This site on a response regulator from Acidobacteriaceae poses a mixed chemical problem. Greasy helical side chains lie beside charged groups and a glycine-rich loop, so a binder must cover nonpolar surface without leaving buried polar atoms unpartnered.

Target sequence: MEKSAPFTVLCVDDEVLGLQIRKALLEHAGFAVITALNGQEALALFQSKNHSIQIVLLDYLMPGMNGGEVALKLRALDPKVPILMHTACVDLPDEVRGLVDDVLSKGEGPQALLHRMQQVLEASQLAAKRGK

Starting minibinder, 67 residues: GYTREEAIEILEEFLRNYFGNFDAELMAKIARLVVESRAKKIGAAEEGGEYSEEFLEEMMKTIRRVL

Co-folded model of the target and the binder:
């Protein structure tokens, strides 16, 4: 029996191959996945009535609009949307860390990615129940 | 050098060792994605193209880096 619709993830990264690999992994794990190659595309997809995005997987190091700028704009659109930053950036600015729910370094592997996604979603669901 | 199919097989083996107990279908899908995305860039997409050992090492590094 169908329990519920899958969570929809918006994956944002300028590296096409990385996005394709993450999409395959996340779909295998049961997520619905939408990809964006840049911040402008990500924001357009997030605002689209065709999608109900429940978590954003966001890179920091992107040309033009970086992940910090995307996170700021996402917070203006939806202050509570779960955002997991997934990045190779070693020195993420404190203000950017304050815009996202968690930070995961690239290279920690697929199990770490899936676990951290689940943790961020669970924390978001608990906050929603408390009216936050 | 390696053929396209040999390159895919080598990457599938690498993925099994790196990802652990994931489905063989997922491993094959990722291996094909990797080979096809780079073949398009180097013009070795169809038959007759060869994949160097250096190319495969670069792809393995990329896979480790992006996850």
């Amino acid at each position: 029996m169908e329990k519920s619709a899958p969570f929809t993830v918006l994956c944002v990264d300028d590296e096409v191959l990385g996005l394709q690999i993450r999409k395959a992994l996340l779909e295998h794990a049961g997520f619905a996945v939408i990809t964006a190659l840049n911040g402008q595309e990500a924001l357009a997809l997030f605002q689209s009535k065709n999608h109900s995005i429940q978590i954003v997987l966001l890179d920091y190091l992107m040309p033009g609009m970086n992940g910090g700028e995307v996170a700021l704009k996402l917070r203006a659109l939806d202050p509570k949307v779960p955002i997991l930053m997934h990045t190779a950036c070693v020195d993420l600015p404190d203000e950017v860390r304050g815009l996202v729910d968690d930070v995961l370094s690239k290279g920690e592997g697929p199990q770490a990615l899936l676990h951290r996604m689940q943790q961020v979603l669970e924390a978001s669901q608990l906050a929603a129940k408390r009216g936050k | 050098g390696y053929t396209r199919e040999e390159a895919i097989e080598i990457l599938e083996e690498f993925l099994r060792n790196y990802f652990g107990n994931f489905d063989a279908e997922l491993m094959a899908k990722i291996a094909r994605l990797v080979v096809e995305s780079r073949a398009k860039k180097i013009g070795a997409a169809e038959e007759g193209g060869e994949y160097s050992e250096e190319f495969l090492e670069e792809m393995m590094k990329t896979i480790r880096r992006v996850l």

All structures and binding changes here come from a computer model's assessment of predicted interfaces, not from measurement. Each step makes swaps in the baseline, the best binder so far.

## Step 1: L33Q/L67F

Binder Leu33 rests on target Gln20, while Leu67 meets target Ile21 and hydrogen-bonds to the loop backbone. What does L33Q/L67F do?

Prediction: The pair is expected to reduce affinity. Phe67 reaches more target surface, but Gln33 makes only glancing contact and binder Arg65 loses its salt bridge to target Glu15. These losses may outweigh the gain.

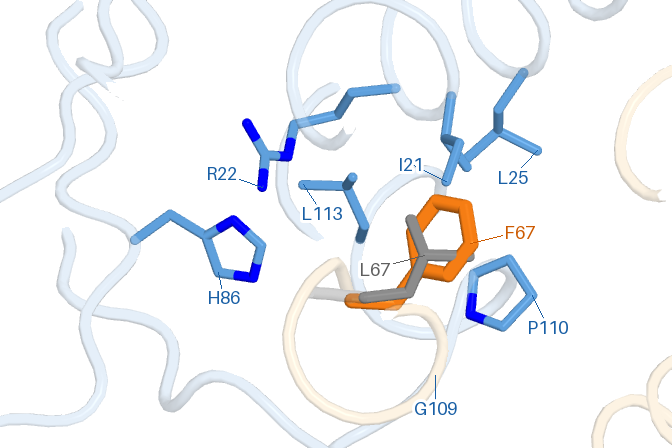
L67F (old side chain gray, new orange) with target residues in blue, including Ile21, Leu25 and Pro110. In every panel, a dashed line is a polar contact in that particular model; the text goes by what most predictions agree on, which may be fewer bonds.

## Step 2: I63V

Binder Ile63 grazes target Ile21. Does trimming it with I63V matter?

Prediction: The swap is predicted to be neutral. Val63 has no lasting target contact, suggesting that the original touch contributes little.

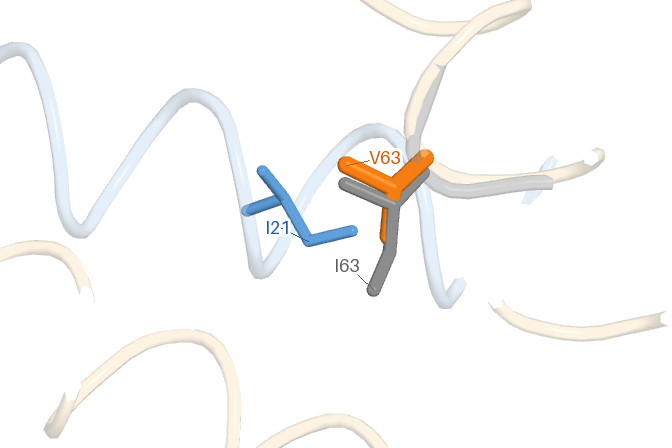
I63V with target Ile21.

## Step 3: F19L/S37T

Binder Phe19 lies against target Pro110, and Ser37 brushes target Leu17 and Gln20. How does F19L/S37T fare?

Prediction: Predicted binding is essentially unchanged, so the baseline stays. Thr37 settles against target Leu17, and Leu19 still covers target Pro110, apparently without needing an aromatic ring.

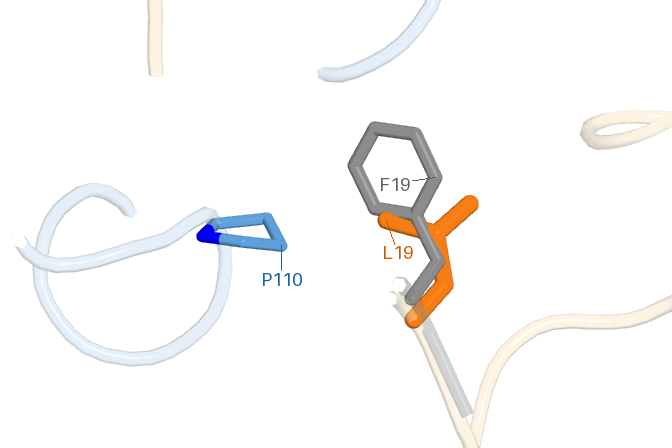
F19L with target Pro110.

## Step 4: K29E

Lys29, in the binder's second helix, leans on target Ala24. What if K29E reverses its charge?

Prediction: The reversal is predicted to be harmless, but is not kept. Glu29 makes the same contact, which probably depends on side-chain carbons more than charge.

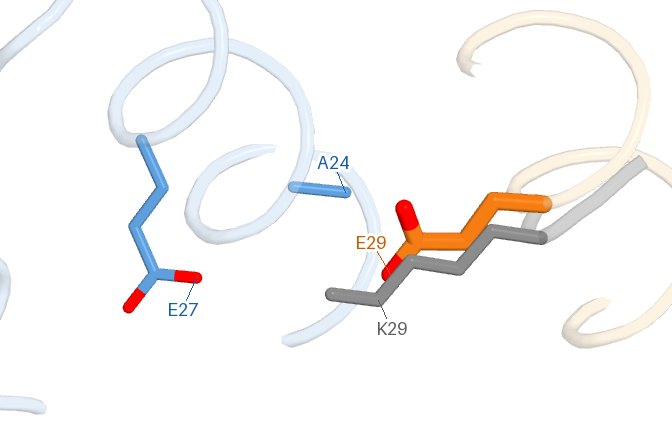
K29E with target Ala24 and Glu27.

## Step 5: D23Y

Asp23, in a binder loop, sits against target His28. What follows from D23Y?

Prediction: This design scores below the baseline. Tyr23 adds target Gln111 and Leu114 to its contacts, but binder Phe22 loses target Pro110. The new ring may displace its neighbor.

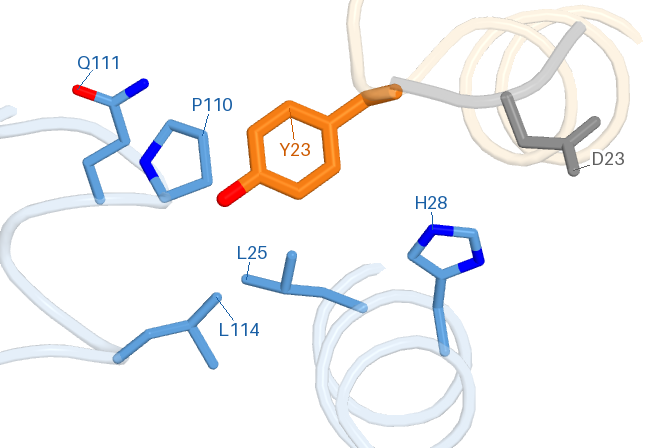
D23Y with target His28, Pro110, Gln111 and Leu114.

## Step 6: E12A/D23S

Binder Glu12, in the first helix, has no stable target contact, while Asp23 meets target His28. What does removing both charges with E12A/D23S do?

Prediction: Predicted binding is improved, and both swaps enter the baseline. Ala12 stays off the target and Ser23 only skims His28, but binder Phe22 gains target Leu114, and the Leu67 backbone hydrogen-bonds to target His86. A smaller residue may let the loop settle, though neither swap can be credited alone.

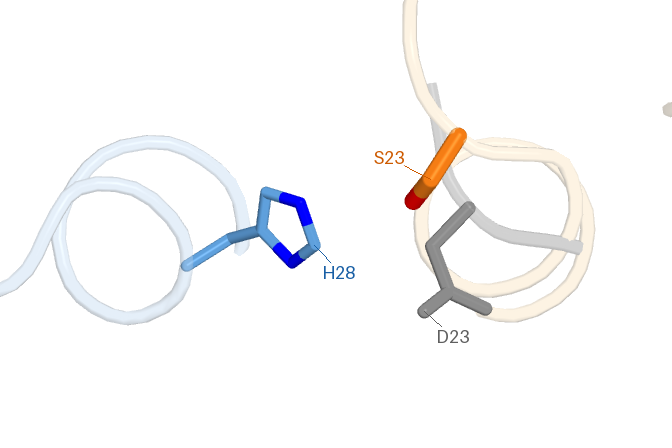
D23S with target His28.

## Step 7: F22Y/L67V

Binder Phe22 nestles among target Leu25, Pro110, Gln111 and Leu114, and Leu67 covers target Ile21, Gly109 and Pro110. How does F22Y/L67V compare?

Prediction: It scores far below the baseline. Tyr22 has no steady partner, and Val67 trades target Ile21 for Leu25. A hydroxyl may be costly to bury in this largely nonpolar patch, and valine may lack leucine's reach.

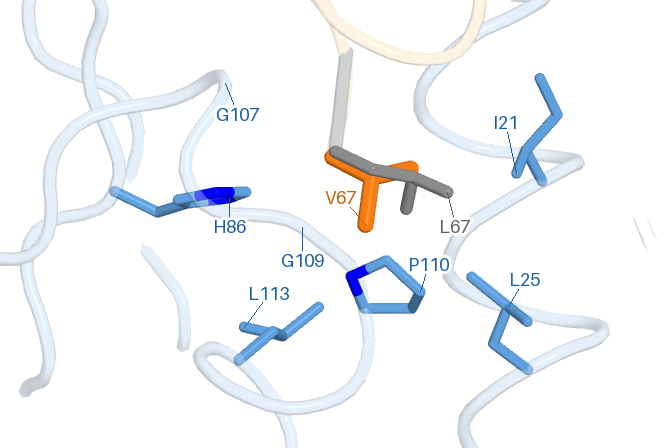
L67V with target Ile21, Leu25, His86 and Pro110.

## Step 8: L33G/L67R

Binder Leu33 contacts target Gln20, and Leu67 lies between target Ile21 and the loop. What comes of L33G/L67R?

Prediction: The pair is predicted to be strongly deleterious. The binder cannot be placed reliably, so there are no contacts to interpret. Plausibly, glycine weakens the helix and arginine brings charge into greasy surroundings.

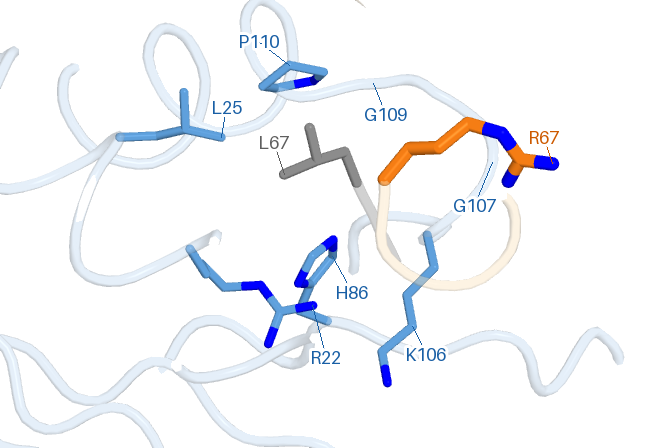
L67R with target Arg22, Leu25, His86 and Lys106.

## Step 9: L33K/S37G

Along the binder's second helix, Leu33 touches target Gln20 and Ser37 now touches target Leu17. What does L33K/S37G do?

Prediction: Predicted binding is greatly reduced. Lys33 scarcely reaches Gln20, Gly37 loses contact, and binder Val66 slips off target Ile21. Thinner packing and a more flexible helix could both contribute.

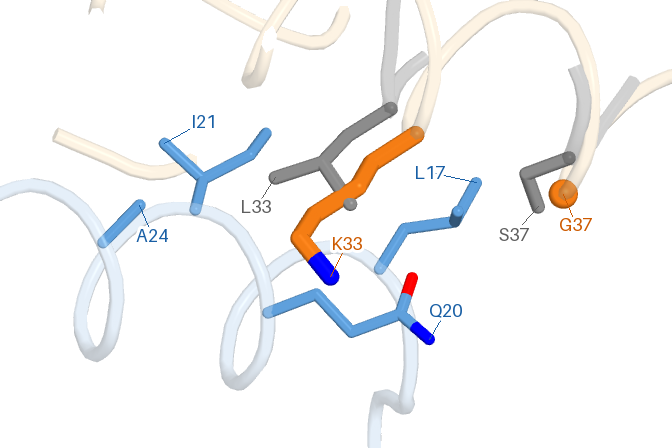
L33K/S37G with target Leu17, Gln20, Ile21 and Ala24.

## Step 10: F22L/L26V

Binder Phe22 fills the patch around target Pro110, while Leu26 spans target Ala24, Leu25 and His28. How does F22L/L26V fare?

Prediction: These swaps are expected to reduce affinity sharply. Both new residues contact only target His28. They remain hydrophobic, so size and shape seem to matter too.

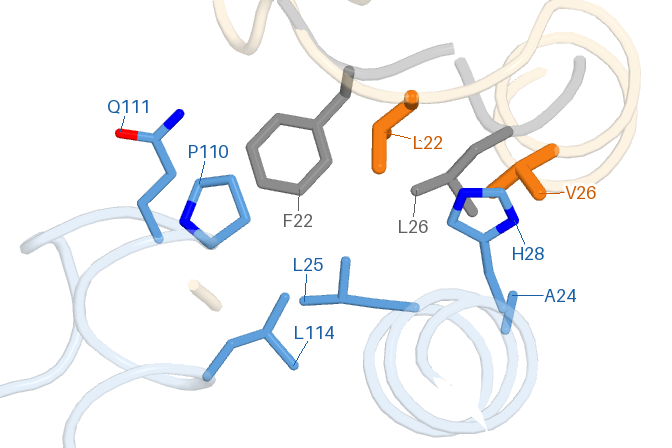
F22L/L26V with target Ala24, Leu25, His28 and Pro110.

## Step 11: I30L/L33Q

Binder Ile30 presses on target Ile21, and Leu33 on target Gln20. What happens with I30L/L33Q?

Prediction: The combination is predicted to be very harmful. Leu30 shifts to target Ala24, Gln33 disengages, and binder Phe22 loses target Pro110 and Gln111. New contacts appear elsewhere, suggesting that the binder shifts into a poorer fit.

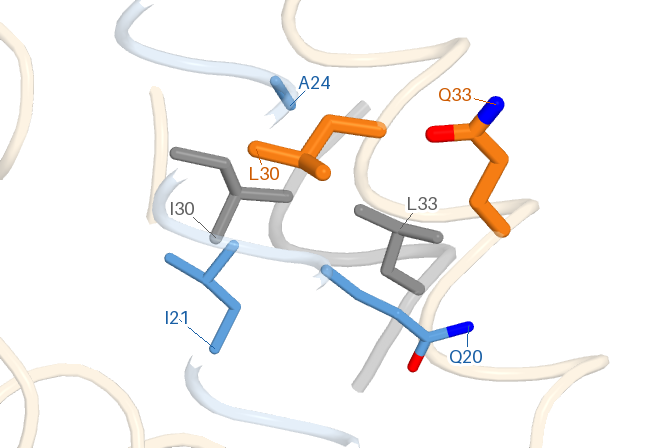
I30L/L33Q with target Gln20, Ile21 and Ala24.

## Step 12: L26K/I63V

Binder Leu26 covers target Ala24, Leu25 and His28, while Ile63 grazes target Ile21. What is the effect of L26K/I63V?

Prediction: The design scores far below the baseline. Lys26 retains only His28, and Val63 still grazes Ile21. Since I63V alone appears neutral in step 2, the likelier cause is lysine's charge over a nonpolar surface.

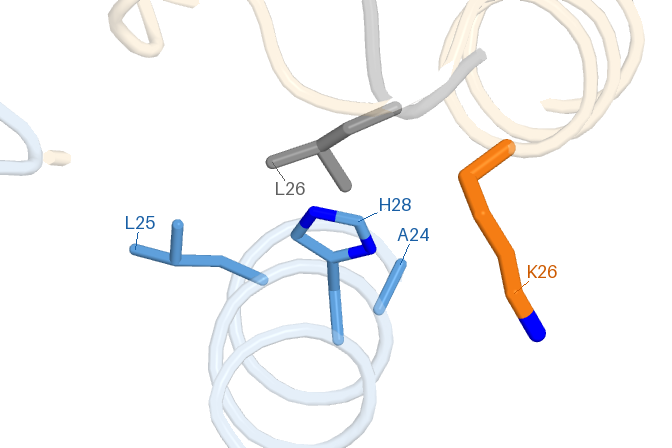
L26K with target Ala24, Leu25 and His28.

## Step 13: I10E

Ile10, in the binder's first helix, makes no lasting target contact. Does I10E matter?

Prediction: The swap is expected to enhance affinity and joins the baseline. Glu10 also stays off the target. Binder Leu33 gains target Ile21, while Val34 loses target Leu17 and Leu67 loses its bond to target His86. These contacts do not explain the improvement.

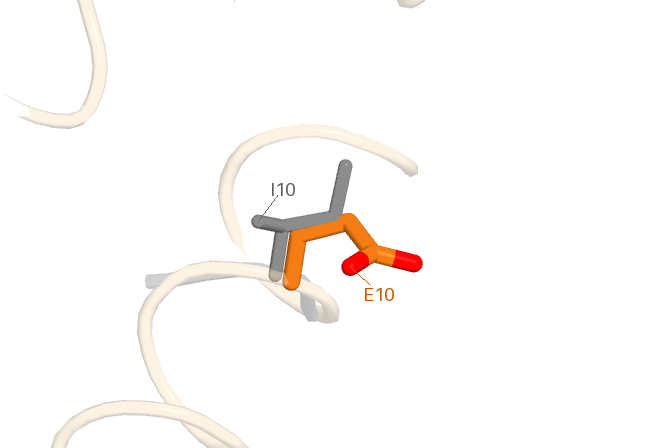
I10E, with no target residue near enough to draw.

## Step 14: L33Y

Binder Leu33 now bridges target Gln20 and Ile21. What does L33Y do?

Prediction: Predicted binding is reduced. Tyr33 keeps Gln20 but not Ile21, perhaps because a flat ring fits this space less well than leucine.

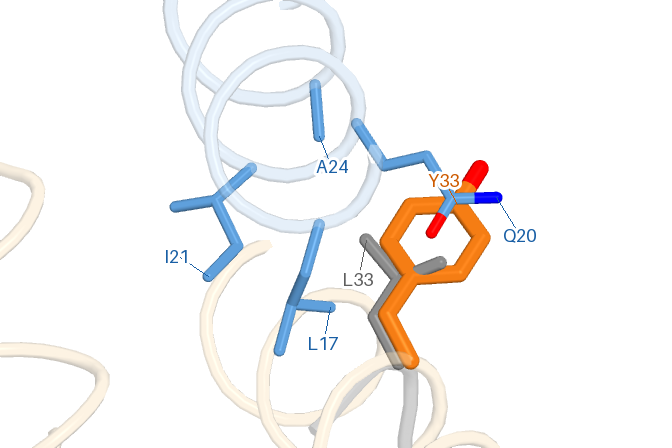
L33Y with target Leu17, Gln20, Ile21 and Ala24.

## Step 15: L33Y/R38M

Binder Leu33 meets target Gln20 and Ile21, whereas Arg38, farther along the helix, has no steady target partner. How does L33Y/R38M compare?

Prediction: It is predicted to be strongly deleterious. Both new residues reach target Leu17, but binder Ser37 loses it, Val66 loses target Ile21, and Ser23 loses a hydrogen bond to target His28. Given step 14, R38M seems to add harm, possibly through crowding.

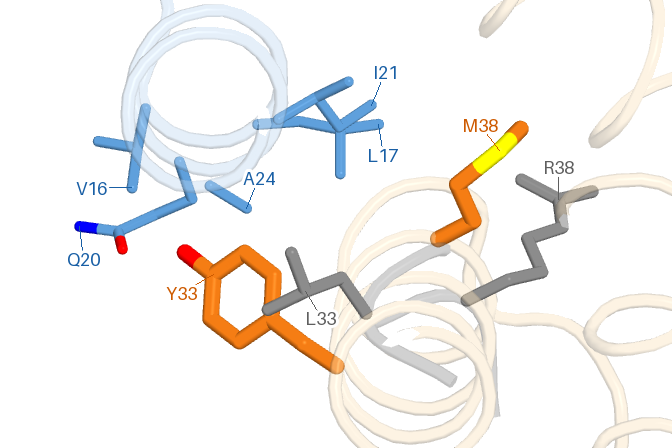
L33Y/R38M with target Leu17, Gln20 and Ile21.

## Step 16: L33Y/V66L

Val66, in the binder's third helix, sits on target Gly18 and Ile21, and Leu33 on target Gln20 and Ile21. What follows from L33Y/V66L?

Prediction: Predicted binding is greatly reduced. Neither new residue holds Ile21, and Leu66 turns toward target Glu15 and Leu17. The drop exceeds that of L33Y alone, suggesting that compact valine better suits the space over Gly18.

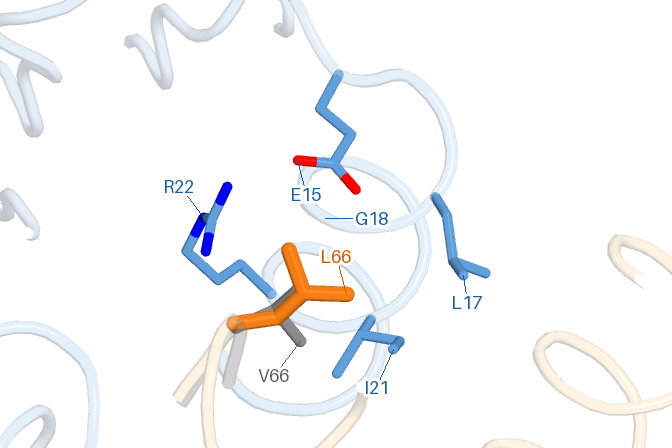
V66L with target Glu15, Leu17, Gly18 and Ile21.

## Step 17: F22D/A44K

Binder Phe22 contacts target Leu25, Pro110, Gln111 and Leu114, while Ala44 lies in a loop off the interface. What does F22D/A44K do?

Prediction: The pair is expected to reduce affinity severely. Neither new residue engages the target. Replacing a well-packed ring with a small charged group is the probable cause, though it is not tested alone.

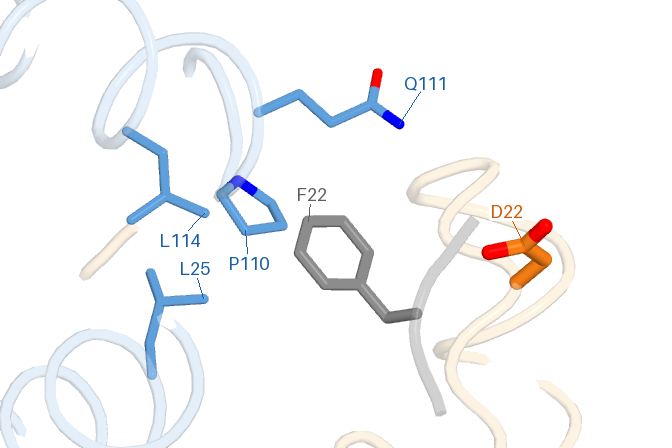
F22D with target Leu25, Pro110, Gln111 and Leu114.

## Step 18: E5R/I42L

Binder Glu5 and Ile42, in the first and second helices, have no stable target contacts. Does E5R/I42L make a difference?

Prediction: It scores below the baseline. Both positions remain off the target, while binder Leu33 loses target Ile21 and Val34 gains target Leu17. The contacts offer no clear cause.

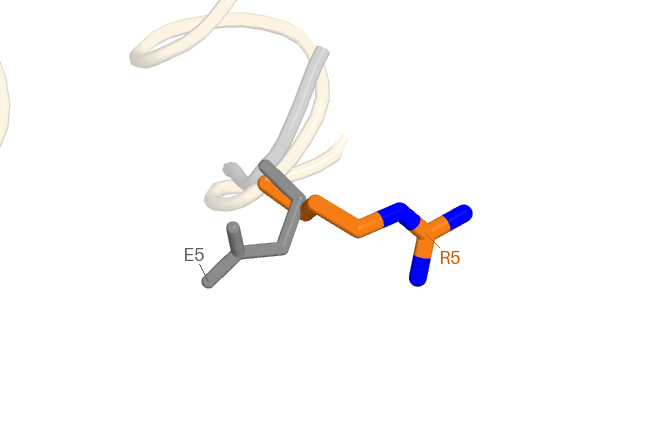
E5R, with no target residue near enough to draw.

## Step 19: T62K

Thr62, in the binder's third helix, lightly touches target Leu17. How does T62K fare?

Prediction: The swap is predicted to be harmful. Lys62 still skims Leu17, but the losses elsewhere include the salt bridge from binder Arg65 to target Glu15. The added positive charge may push that arginine aside.

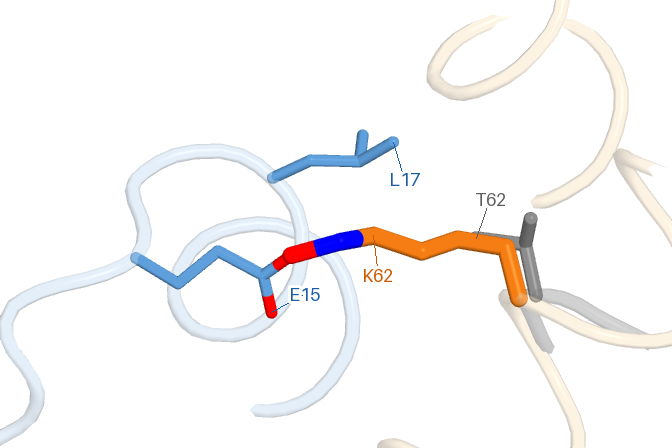
T62K with target Glu15 and Leu17.

## What this target wants

The best design carries I10E/E12A/D23S, and its predicted binding is far better than that of the start.

Final sequence: GYTREEAIEELAEFLRNYFGNFSAELMAKIARLVVESRAKKIGAAEEGGEYSEEFLEEMMKTIRRVL

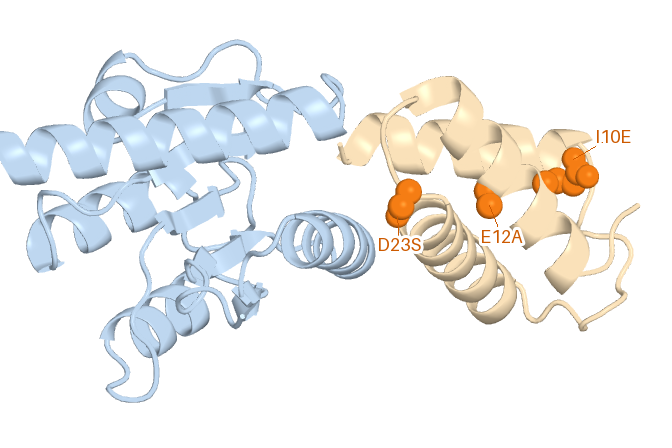
The final complex, with the target pale blue, the binder pale orange and changed side chains as orange spheres.

The predictions favor closely fitted hydrophobic side chains on the binder: Phe22 between target Leu25 and Pro110, Leu26 across target Ala24, Leu25 and His28, and Ile30, Leu33, Val34, Val66 and Leu67 around target Ile21. Polar links complete the modelled interface, joining binder Ser23 to target His28, Arg65 to target Glu15, and the binder's terminal backbone to target Arg22 and Gly109.

Binder positions 19, 29 and 63 appear to tolerate some change, and the predicted gains come from swaps at or beyond the interface's edge. The predictions disfavor tyrosine at 23, lysine at 62, and adding polarity to the central hydrophobic residues or reshaping them, although much of that last evidence comes from paired swaps.